The surface this antibody covered was mostly helix. Acidic, basic and polar side chains lay along one stretch, a short loop followed, and a patch of leucines and tyrosines sat nearby. It belonged to a TerB family tellurite resistance protein from Gammaproteobacteria, and our sequence may be just one domain of it.

The target sequence: MTRSHEISQVPSHVKMIMASISSYAKDGKYSVAELERIITIALEDGEVDADERRVLQTILEKASNVPFDDEVKPYITALSKLYL

The starting antibody Fv: VH: EVQLVESGGGLVQPGGSLRLSCVASGFNFPYYQMNWVRQAPGKGLEWLSYIFPVGFLTYYADSVKGRFTISRDNAKNSMYLQMNSLRAEDTAVYYCVRSRVVYRNGEIAKMFESWGQGTLVTVSS VL: DIVMTQSPLSLPVTPGEPASISCRSSQSLLKNGLNFLDWYLQKPGQSPQLLIYLASDRASGVPDRFSGSGSGTDFTLKISRVEAEDVGVYYCMQSYNGFTFGQGTRLEIK

The predicted pose of the binder on its target:
């Protein structure tokens, strides 16, 4: 009841980490759609603060080191250029 | 204040093409998911297309898939709709729409918070 | 495909009286405790504006005489006391899978 309400107060960078872990745990990879989900969380209020930037950088570094999906790399480059 | 200004509407024959533009201001355009929604004269609203902030992922309603292409130029704060193979039923006012996103209970909800004034497209012989 | 059905399609109302608009979806819009249902108002000659999101949350600047309720497949928009500025077409929209508007309910003063 009130405990699910507490989850909505979690800072965006923590939400990003939770989403990243869920995606990565499934198959050890990130798809473009999963990265877009994480970016959508970061941009909820139209800003990327310092904590969100640090988390995003970590996520993109992990995604760059998993070369199984060629479409992900150009997307990672575009995200880095626009937000980092 | 958020502003979305559409342009490029007009009269075109069936089978023709038209390109709509939307210029955004008053917010950080590259950070927002954007949409096109249309309304035929005297009719209801129909969502057409949606584009993610970096422009890689796009989605289309079945009614326009294969004929319409959404795109964006984040450096110009602009979104576009290329409309090909136009039909009489494409006659409508076309709205540029900014999504608002709410993350709650582990879900992403998207709603249409900011709308432009629309641009009229008339497809007629 | 999710079909959204509104009733009534036309709603003449006397100023000061309540109004109620129904929206039904062909599939449940409930996921993890959230109902993916919005309400929009399009006043005469204007672009649509968001009124209610997630079935019951009022958008910024929307008067508290507007309220949304319902869950799953059945949703209601209520206006406790209709004012002249409330005239226009009301649309529900599902955002559970894609985006689909209802056909609209025209509210007018009789």
């Amino acid at each position: 009841m009130t405990r699910s309400h507490e989850i909505s107060q979690v800072p965006s960078h923590v939400k990003m980490i939770m989403a990243s872990i869920s995606s990565y745990a499934k198959d050890g990879k990130y798809s473009v759609a999963e990265l877009e989900r994480i970016i959508t969380i970061a941009l909820e209020d139209g800003e990327v603060d310092a904590d969100e930037r640090r988390v995003l950088q970590t996520i993109l570094e992990k995604a760059s080191n998993v070369p199984f999906d060629d479409e992900v790399k150009p997307y990672i480059t575009a995200l880095s250029k626009l937000y980092l | 204040e958020v502003q979305l200004v559409e342009s490029g509407g007009g009269l075109v024959q069936p089978g023709g093409s038209l390109r709509l533009s939307c210029v955004a201001s008053g917010f950080n355009f590259p950070y927002y998911q954007m949409n096109w929604v249309r309304q035929a004269p005297g009719k209801g609203l129909e969502w057409l297309s949606y584009i993610f902030p970096v422009g890689f992922l796009t989605y289309y309603a079945d009614s326009v898939k294969g004929r319409f292409t959404i795109s964006r130029d984040n450096a110009k704060n602009s979104m576009y709709l290329q409309m090909n193979s136009l039909r009489a039923e494409d006659t409508a006012v076309y709205y540029c729409v900014r999504s608002r996103v709410v993350y709650r209970n582990g879900e992403i909800a998207k709603m249409f918070e900011s709308w432009g004034q629309g641009t009229l497209v008339t497809v007629s012989s | 495909d999710i079909v959204m059905t509104q009733s009534p399609l036309s709603l003449p109302v006397t100023p000061g009286e309540p109004a109620s608009i129904s929206c039904r979806s062909s599939q449940s819009l409930l996921k993890n405790g959230l109902n993916f249902l919005d309400w929009y108002l399009q006043k005469p000659g204007q672009s649509p504006q968001l009124l209610i999101y997630l079935a019951s949350d009022r958008a910024s600047g929307v008067p508290d005489r507007f309220s949304g309720s319902g869950s799953g497949t059945d949703f209601t928009l209520k206006i406790s006391r209709v004012e002249a500025e409330d005239v226009g077409v009301y649309y529900c929209m599902q955002s559970y899978n894609g985006f689909t508007f209802g056909q609209g309910t025209r509210l007018e003063i009789k």

Every structure and every effect on binding you will hear about was computed, and none was measured. I'll mark heavy-chain residues H: and light-chain residues L:, numbering each chain sequentially rather than by an antibody scheme. Residues without a prefix are the target's. Each variant was made from the best design up to that point, which I'll call the parent.

In the starting model, the heavy chain made the steady contacts. CDR-H1 lay over the loop from G46 to V48 and reached L82 and Y83. CDR-H2 spanned two helical stretches, around E36 and around Y75, while CDR-H3 ran along R37, T40 and E44.

Here's what H:F52Y+H:P53I did to this binder: it lowered predicted affinity. In the parent, these CDR-H2 neighbours rested against E36 and L43, respectively. The variant could not be placed reliably on the target, so there were no new contacts to read. Tyrosine adds a hydroxyl, and isoleucine removes proline's restraint on the backbone; either might have unsettled the loop. We kept the starting design.

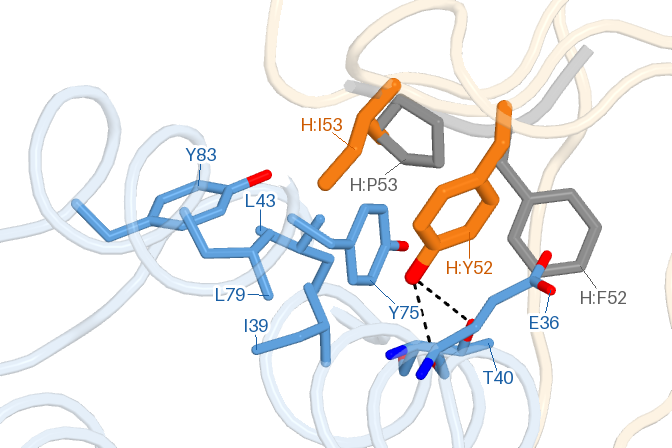
H:F52Y+H:P53I near E36, L43 and Y83, with old side chains in gray, new ones in orange and target residues in blue. Only one of the repeated predictions is pictured each time, with dashes for its possible hydrogen bonds; the description keeps to bonds found in a majority of the models.

Next came H:P30M+H:F52Y; relative to the parent, predicted binding deteriorated. H:P30, in CDR-H1, had touched L82 and made a backbone hydrogen bond to Y83, and H:F52 had leaned on E36. Again the model found no dependable arrangement. The tyrosine was common to both setbacks, which cast suspicion on it, but each time a proline had been removed as well.

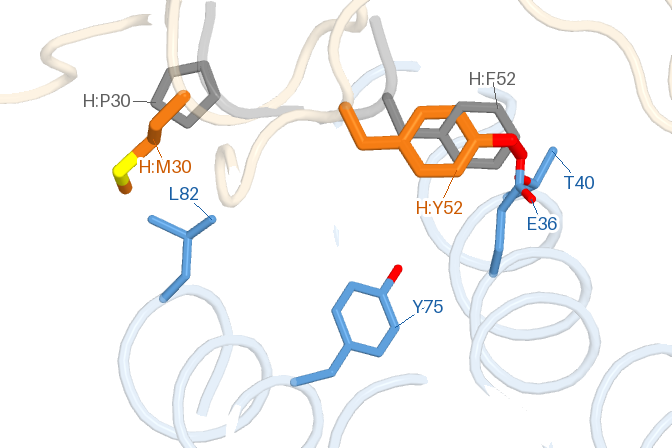
H:P30M+H:F52Y, with target residues E36, T40, Y75 and L82.

Here H:V54W+H:G106E lowered predicted binding. H:V54, in CDR-H2, had nestled among Y75, L79, L82 and Y83, and H:G106, in CDR-H3, had hydrogen-bonded to R37 through its backbone. The variant's position was uncertain. Glutamate beside an arginine sounds attractive, but glycine permits backbone shapes that other residues resist, and tryptophan may have been too large for the valine's niche.

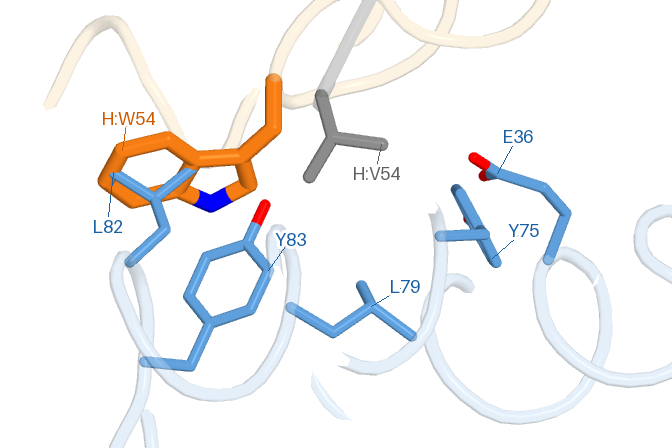
H:V54W, with the variant superimposed on the parent's pose, beside Y75, L79, L82 and Y83.

Consider H:V101R+H:R104T, which worsened binding in the prediction. Both positions were in CDR-H3, where H:V101 had sat against T40 and H:R104 had no consistent partner. No trustworthy complex emerged. A long, charged arginine plausibly fitted poorly where a compact hydrocarbon had been, although losing the other arginine could also have mattered.

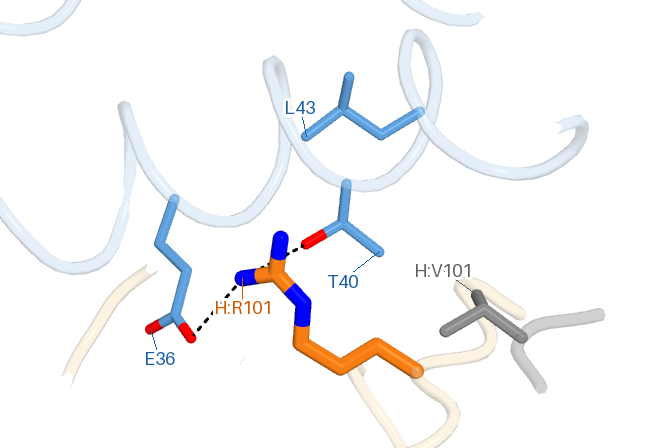
H:V101R, with target residues E36, T40 and L43.

Here's what H:V101I+H:Y103N did: it raised predicted affinity. Isoleucine kept the contact with T40, offering the same branched, nonpolar chemistry as valine with one more carbon. Farther along CDR-H3, H:Y103 had lain against K15 and I41, with a backbone hydrogen bond to E44. Asparagine gave up that packing but made backbone hydrogen bonds with both K15 and E44. Elsewhere, H:L57 picked up A33. A snugger fit or the added bond could have explained the gain, and this variant became the parent.

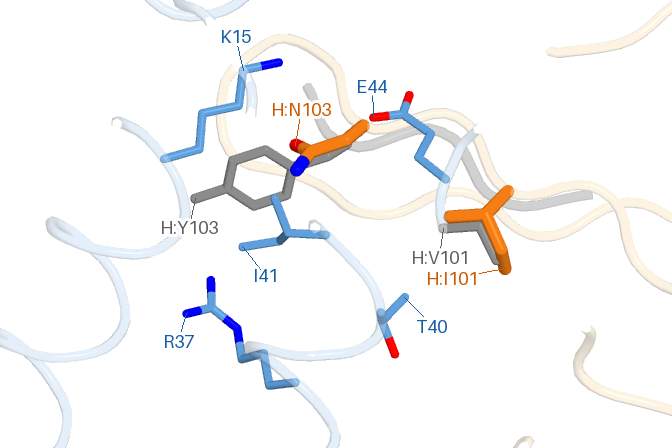
H:V101I+H:Y103N, with K15, T40, I41 and E44 of the target.

Next came H:F52N+H:F56M; against the new parent, predicted binding improved. The phenylalanine at H:52 had simply leaned on E36, whereas asparagine kept that contact and added a hydrogen bond. A small amide that can donate to a carboxylate is a natural partner for glutamate. Also in CDR-H2, the flexible methionine covered P74 and Y75, as the ring before it had. Meanwhile, H:I101 reached E44, H:P30 settled against L82, and H:L57 let go of A33. The hydrogen bond was an appealing explanation, but neither replacement was tested alone. Both were carried forward.

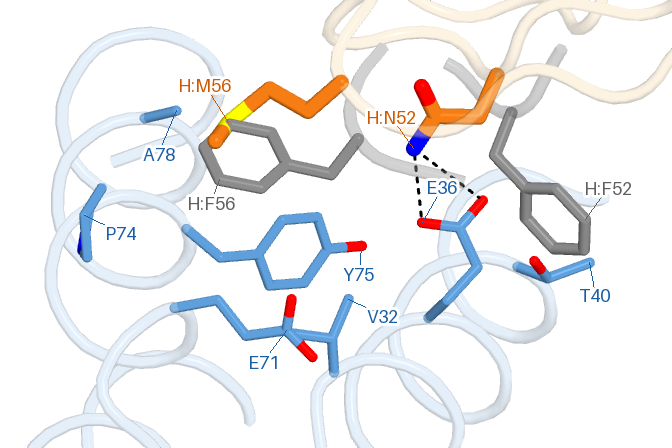
H:F52N+H:F56M, with target residues E36, T40, P74 and Y75.

Here H:Y31Q+H:V54L sharply lowered predicted binding. H:Y31, in CDR-H1, had spread across L43, G46, E47, V48 and Y83, while H:V54 touched Y75, L82 and Y83. With both replaced, the model could not settle on a binding geometry. Glutamine lacks the broad, flat face of tyrosine, and leucine branches farther out than valine, so either fit could have been spoiled.

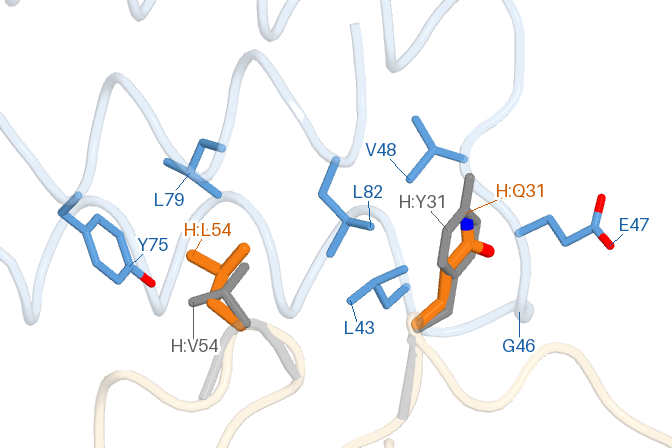
H:Y31Q+H:V54L, with L43, G46, E47, V48, Y75 and L82 of the target.

Consider L:G33S, which left predicted binding about where it was. This CDR-L1 glycine had only grazed R3, and serine found no lasting contact. The position seemed too peripheral for a small hydroxyl to matter, and the parent stayed.

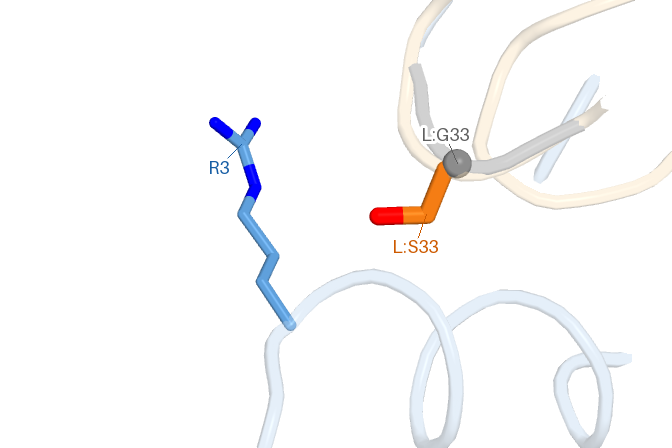
L:G33S and the target's R3.

Here's what H:Y50F did: it kept predicted affinity essentially unchanged. The CDR-H2 tyrosine had just brushed E36, and phenylalanine had no regular contact with the target. The hydroxyl apparently contributed little, and this replacement was also left behind.

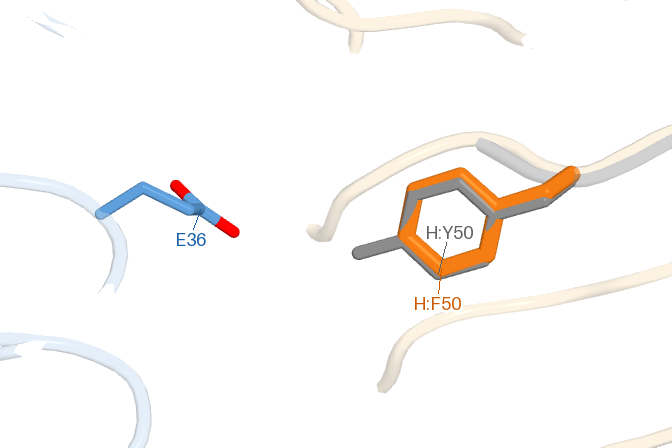
H:Y50F and the target's E36.

Next came H:Y31S+H:V54I; relative to the parent, predicted binding deteriorated severely. This time the contacts could be read. Serine touched only G46, surrendering the tyrosine's hold on L43, E47, V48 and Y83. Isoleucine kept Y75, L82 and Y83 and also reached L79. That pointed to the missing ring as the likelier cause, though the isoleucine could not be cleared, since an extra contact can also mean crowding.

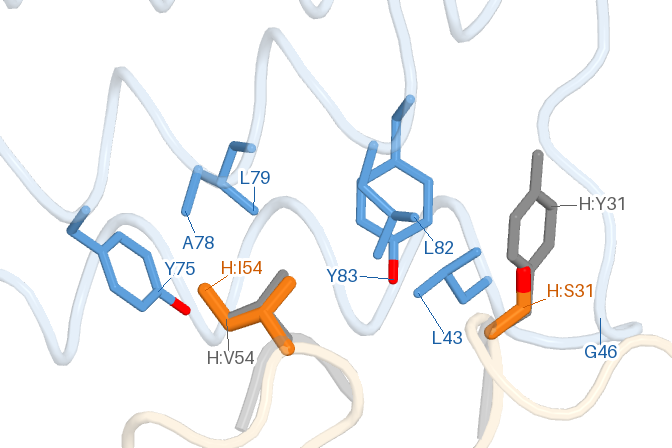
H:Y31S+H:V54I, with L43, G46, Y75, L79, L82 and Y83 of the target.

Here H:Y32K+H:I108W lowered predicted binding by a wide margin. H:Y32, in CDR-H1, had covered G46, and H:I108, in CDR-H3, had lain against R37 and T40. The variant had no well-defined placement. Lysine may have been a poor substitute for a ring over exposed backbone, or tryptophan too bulky against the helix.

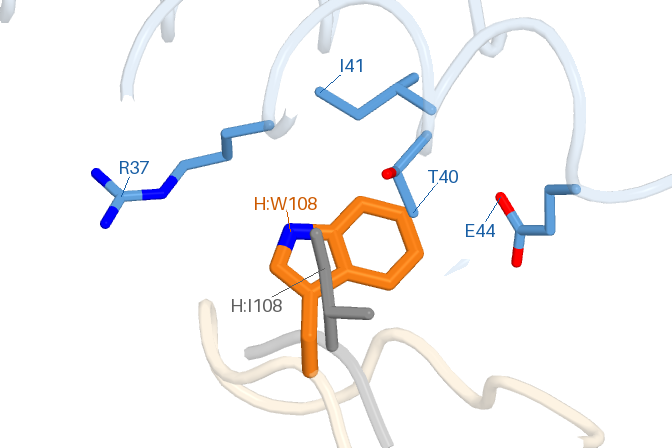
H:I108W, with target residues R37, T40, I41 and E44.

Consider H:N103Y, which left binding much the same in the prediction. Restoring the original CDR-H3 tyrosine brought back its packing against K15 and I41 and dropped the backbone hydrogen bond to K15. The backbone bond to E44 was there with either residue. So the side chain appeared negotiable, which suggested that H:V101I had supplied the earlier gain, although CDR-H2 had changed in the meantime. We kept the asparagine.

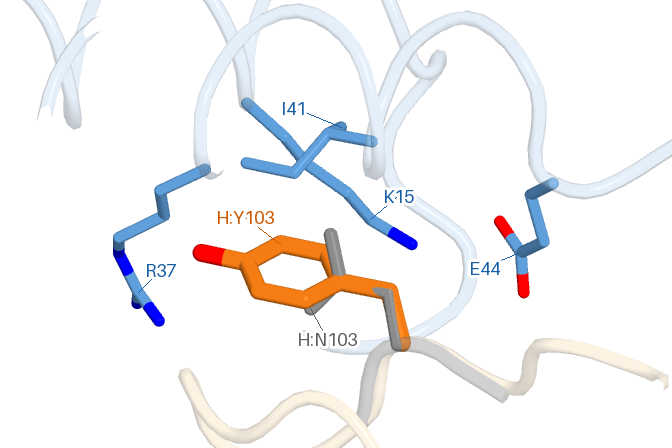
H:N103Y, with target residues K15, R37, I41 and E44.

Here's what H:Y31K+H:V54Y did: it greatly lowered predicted affinity. The tyrosine's spread over the G46 loop and the valine's seat by Y75 and L82 gave way to a complex too uncertain to interpret. The nearby E47 evidently did not make lysine a rescue for this pair, and a ring at H:54 may have been oversized. Every replacement of H:Y31 had come with one of H:V54, so their costs could not be separated.

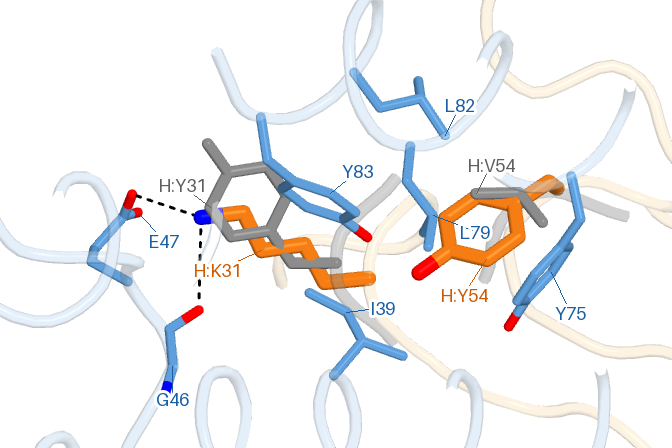
H:Y31K+H:V54Y, with G46, E47, Y75, L79, L82 and Y83 of the target.

Next came H:P30Y+L:N32Y; compared with the parent, predicted binding declined. The tyrosine at H:30 preserved the contact with L82 and the backbone hydrogen bond to Y83, and it also leaned against Y83. In CDR-L1, neither the old nor the new residue engaged the target consistently. The contacts did not explain the loss. Perhaps proline had helped shape CDR-H1, which would also fit the earlier methionine variant.

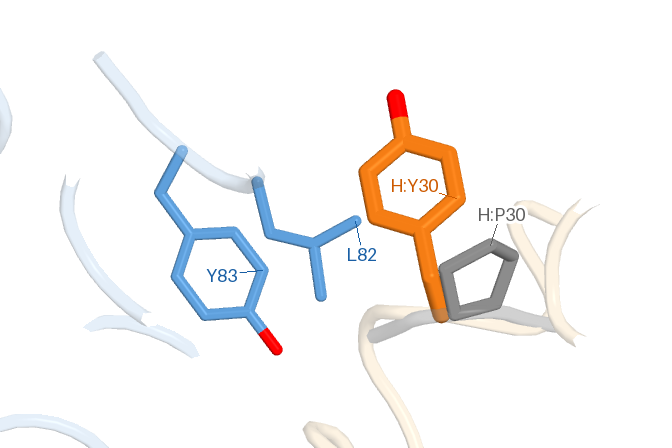
H:P30Y, with the target's L82 and Y83.

Here H:L57H, on its own, lowered predicted binding steeply. The CDR-H2 leucine had rested on V32 and E36. Histidine still touched V32, reached Y75 and hydrogen-bonded to E36, which looks like progress if you only read the contacts. My inference is that this spot favored an aliphatic side chain, and that the bond did not repay the cost of tucking a polar ring beside V32.

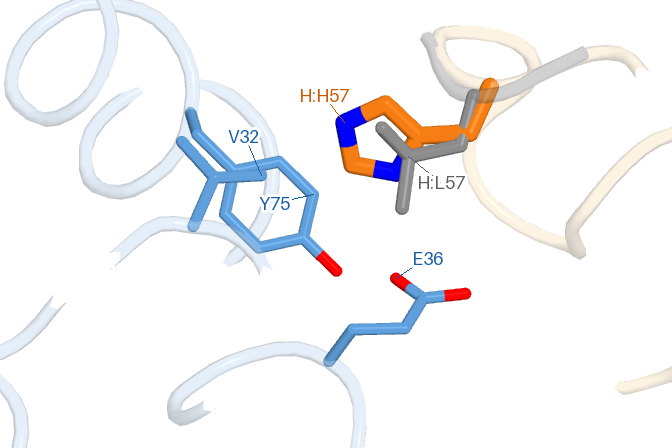
H:L57H, with target residues V32, E36 and Y75.

Consider H:P53T, which improved predicted binding. The CDR-H2 proline had lain against L43; threonine instead hydrogen-bonded to Y83. The surroundings adjusted too: H:Y31 reached L82, and H:Q33 hydrogen-bonded to E36 and regained its starting bond to T40. In exchange, H:P30 lost its backbone bond to Y83, and H:V54 lost touch with that residue. This was a lone replacement, so the credit was its own. A small polar side chain probably suited the edge of Y83, offering a bond that the isoleucine tried earlier could not. We kept it.

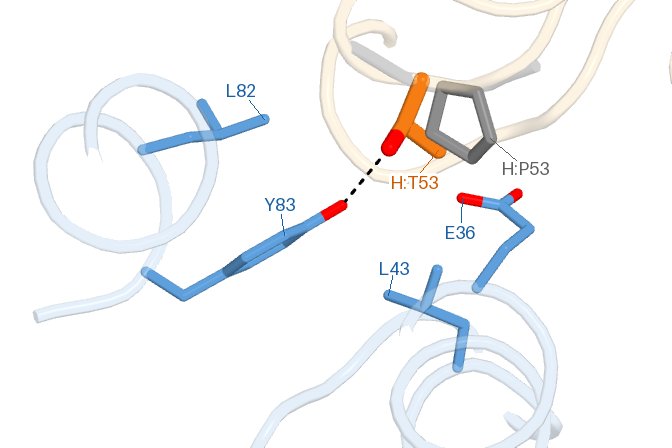
H:P53T, with target residues E36, L43, L82 and Y83.

That made the best design overall the one carrying H:F52N+H:P53T+H:F56M+H:V101I+H:Y103N. It was predicted to bind far better than the starting antibody, with moderate confidence in the modelled interface.

The final sequence: VH: EVQLVESGGGLVQPGGSLRLSCVASGFNFPYYQMNWVRQAPGKGLEWLSYINTVGMLTYYADSVKGRFTISRDNAKNSMYLQMNSLRAEDTAVYYCVRSRIVNRNGEIAKMFESWGQGTLVTVSS VL: DIVMTQSPLSLPVTPGEPASISCRSSQSLLKNGLNFLDWYLQKPGQSPQLLIYLASDRASGVPDRFSGSGSGTDFTLKISRVEAEDVGVYYCMQSYNGFTFGQGTRLEIK

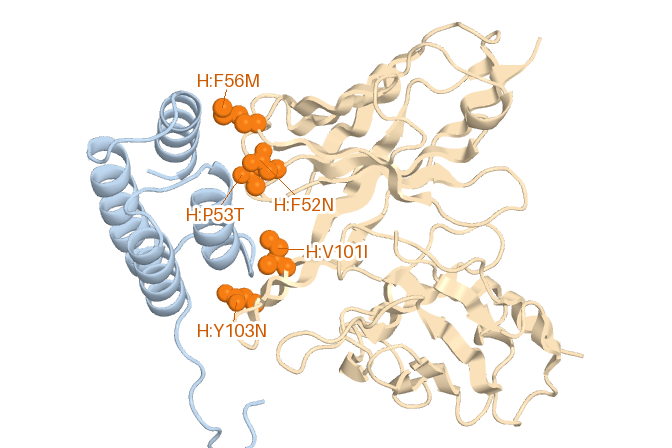
The whole final complex, with the target in pale blue, the binder in pale orange and the side chains that differ from the start as orange spheres.

So what did this target want from a binder? The predictions favored a broad aromatic at H:31, across L43 and the G46 loop, together with a compact valine at H:54, against Y75, L79 and L82. They favored small hydrogen-bonding residues where a partner was in reach: threonine at H:53 for Y83 and, less certainly, asparagine at H:52 for E36, supported by H:Q33. Around these they favored nonpolar cover, with leucine at H:57 by V32, methionine at H:56 over P74 and Y75, and isoleucines at H:101 and H:108 along T40. H:103 and H:106 held E44 and R37 through the backbone, and H:103 accepted either asparagine or tyrosine.

The clearest thing to avoid, in these predictions, was histidine at H:57. Paired replacements also argued against disturbing H:P30, H:Y31, H:Y32 or H:G106, against large rings at H:54 and H:108, and against tyrosine at H:52 or arginine at H:101, though none of those was isolated. Small changes at the fringe brought no predicted gain. The modelled interface did best with its nonpolar cover intact and small polar groups set beside it.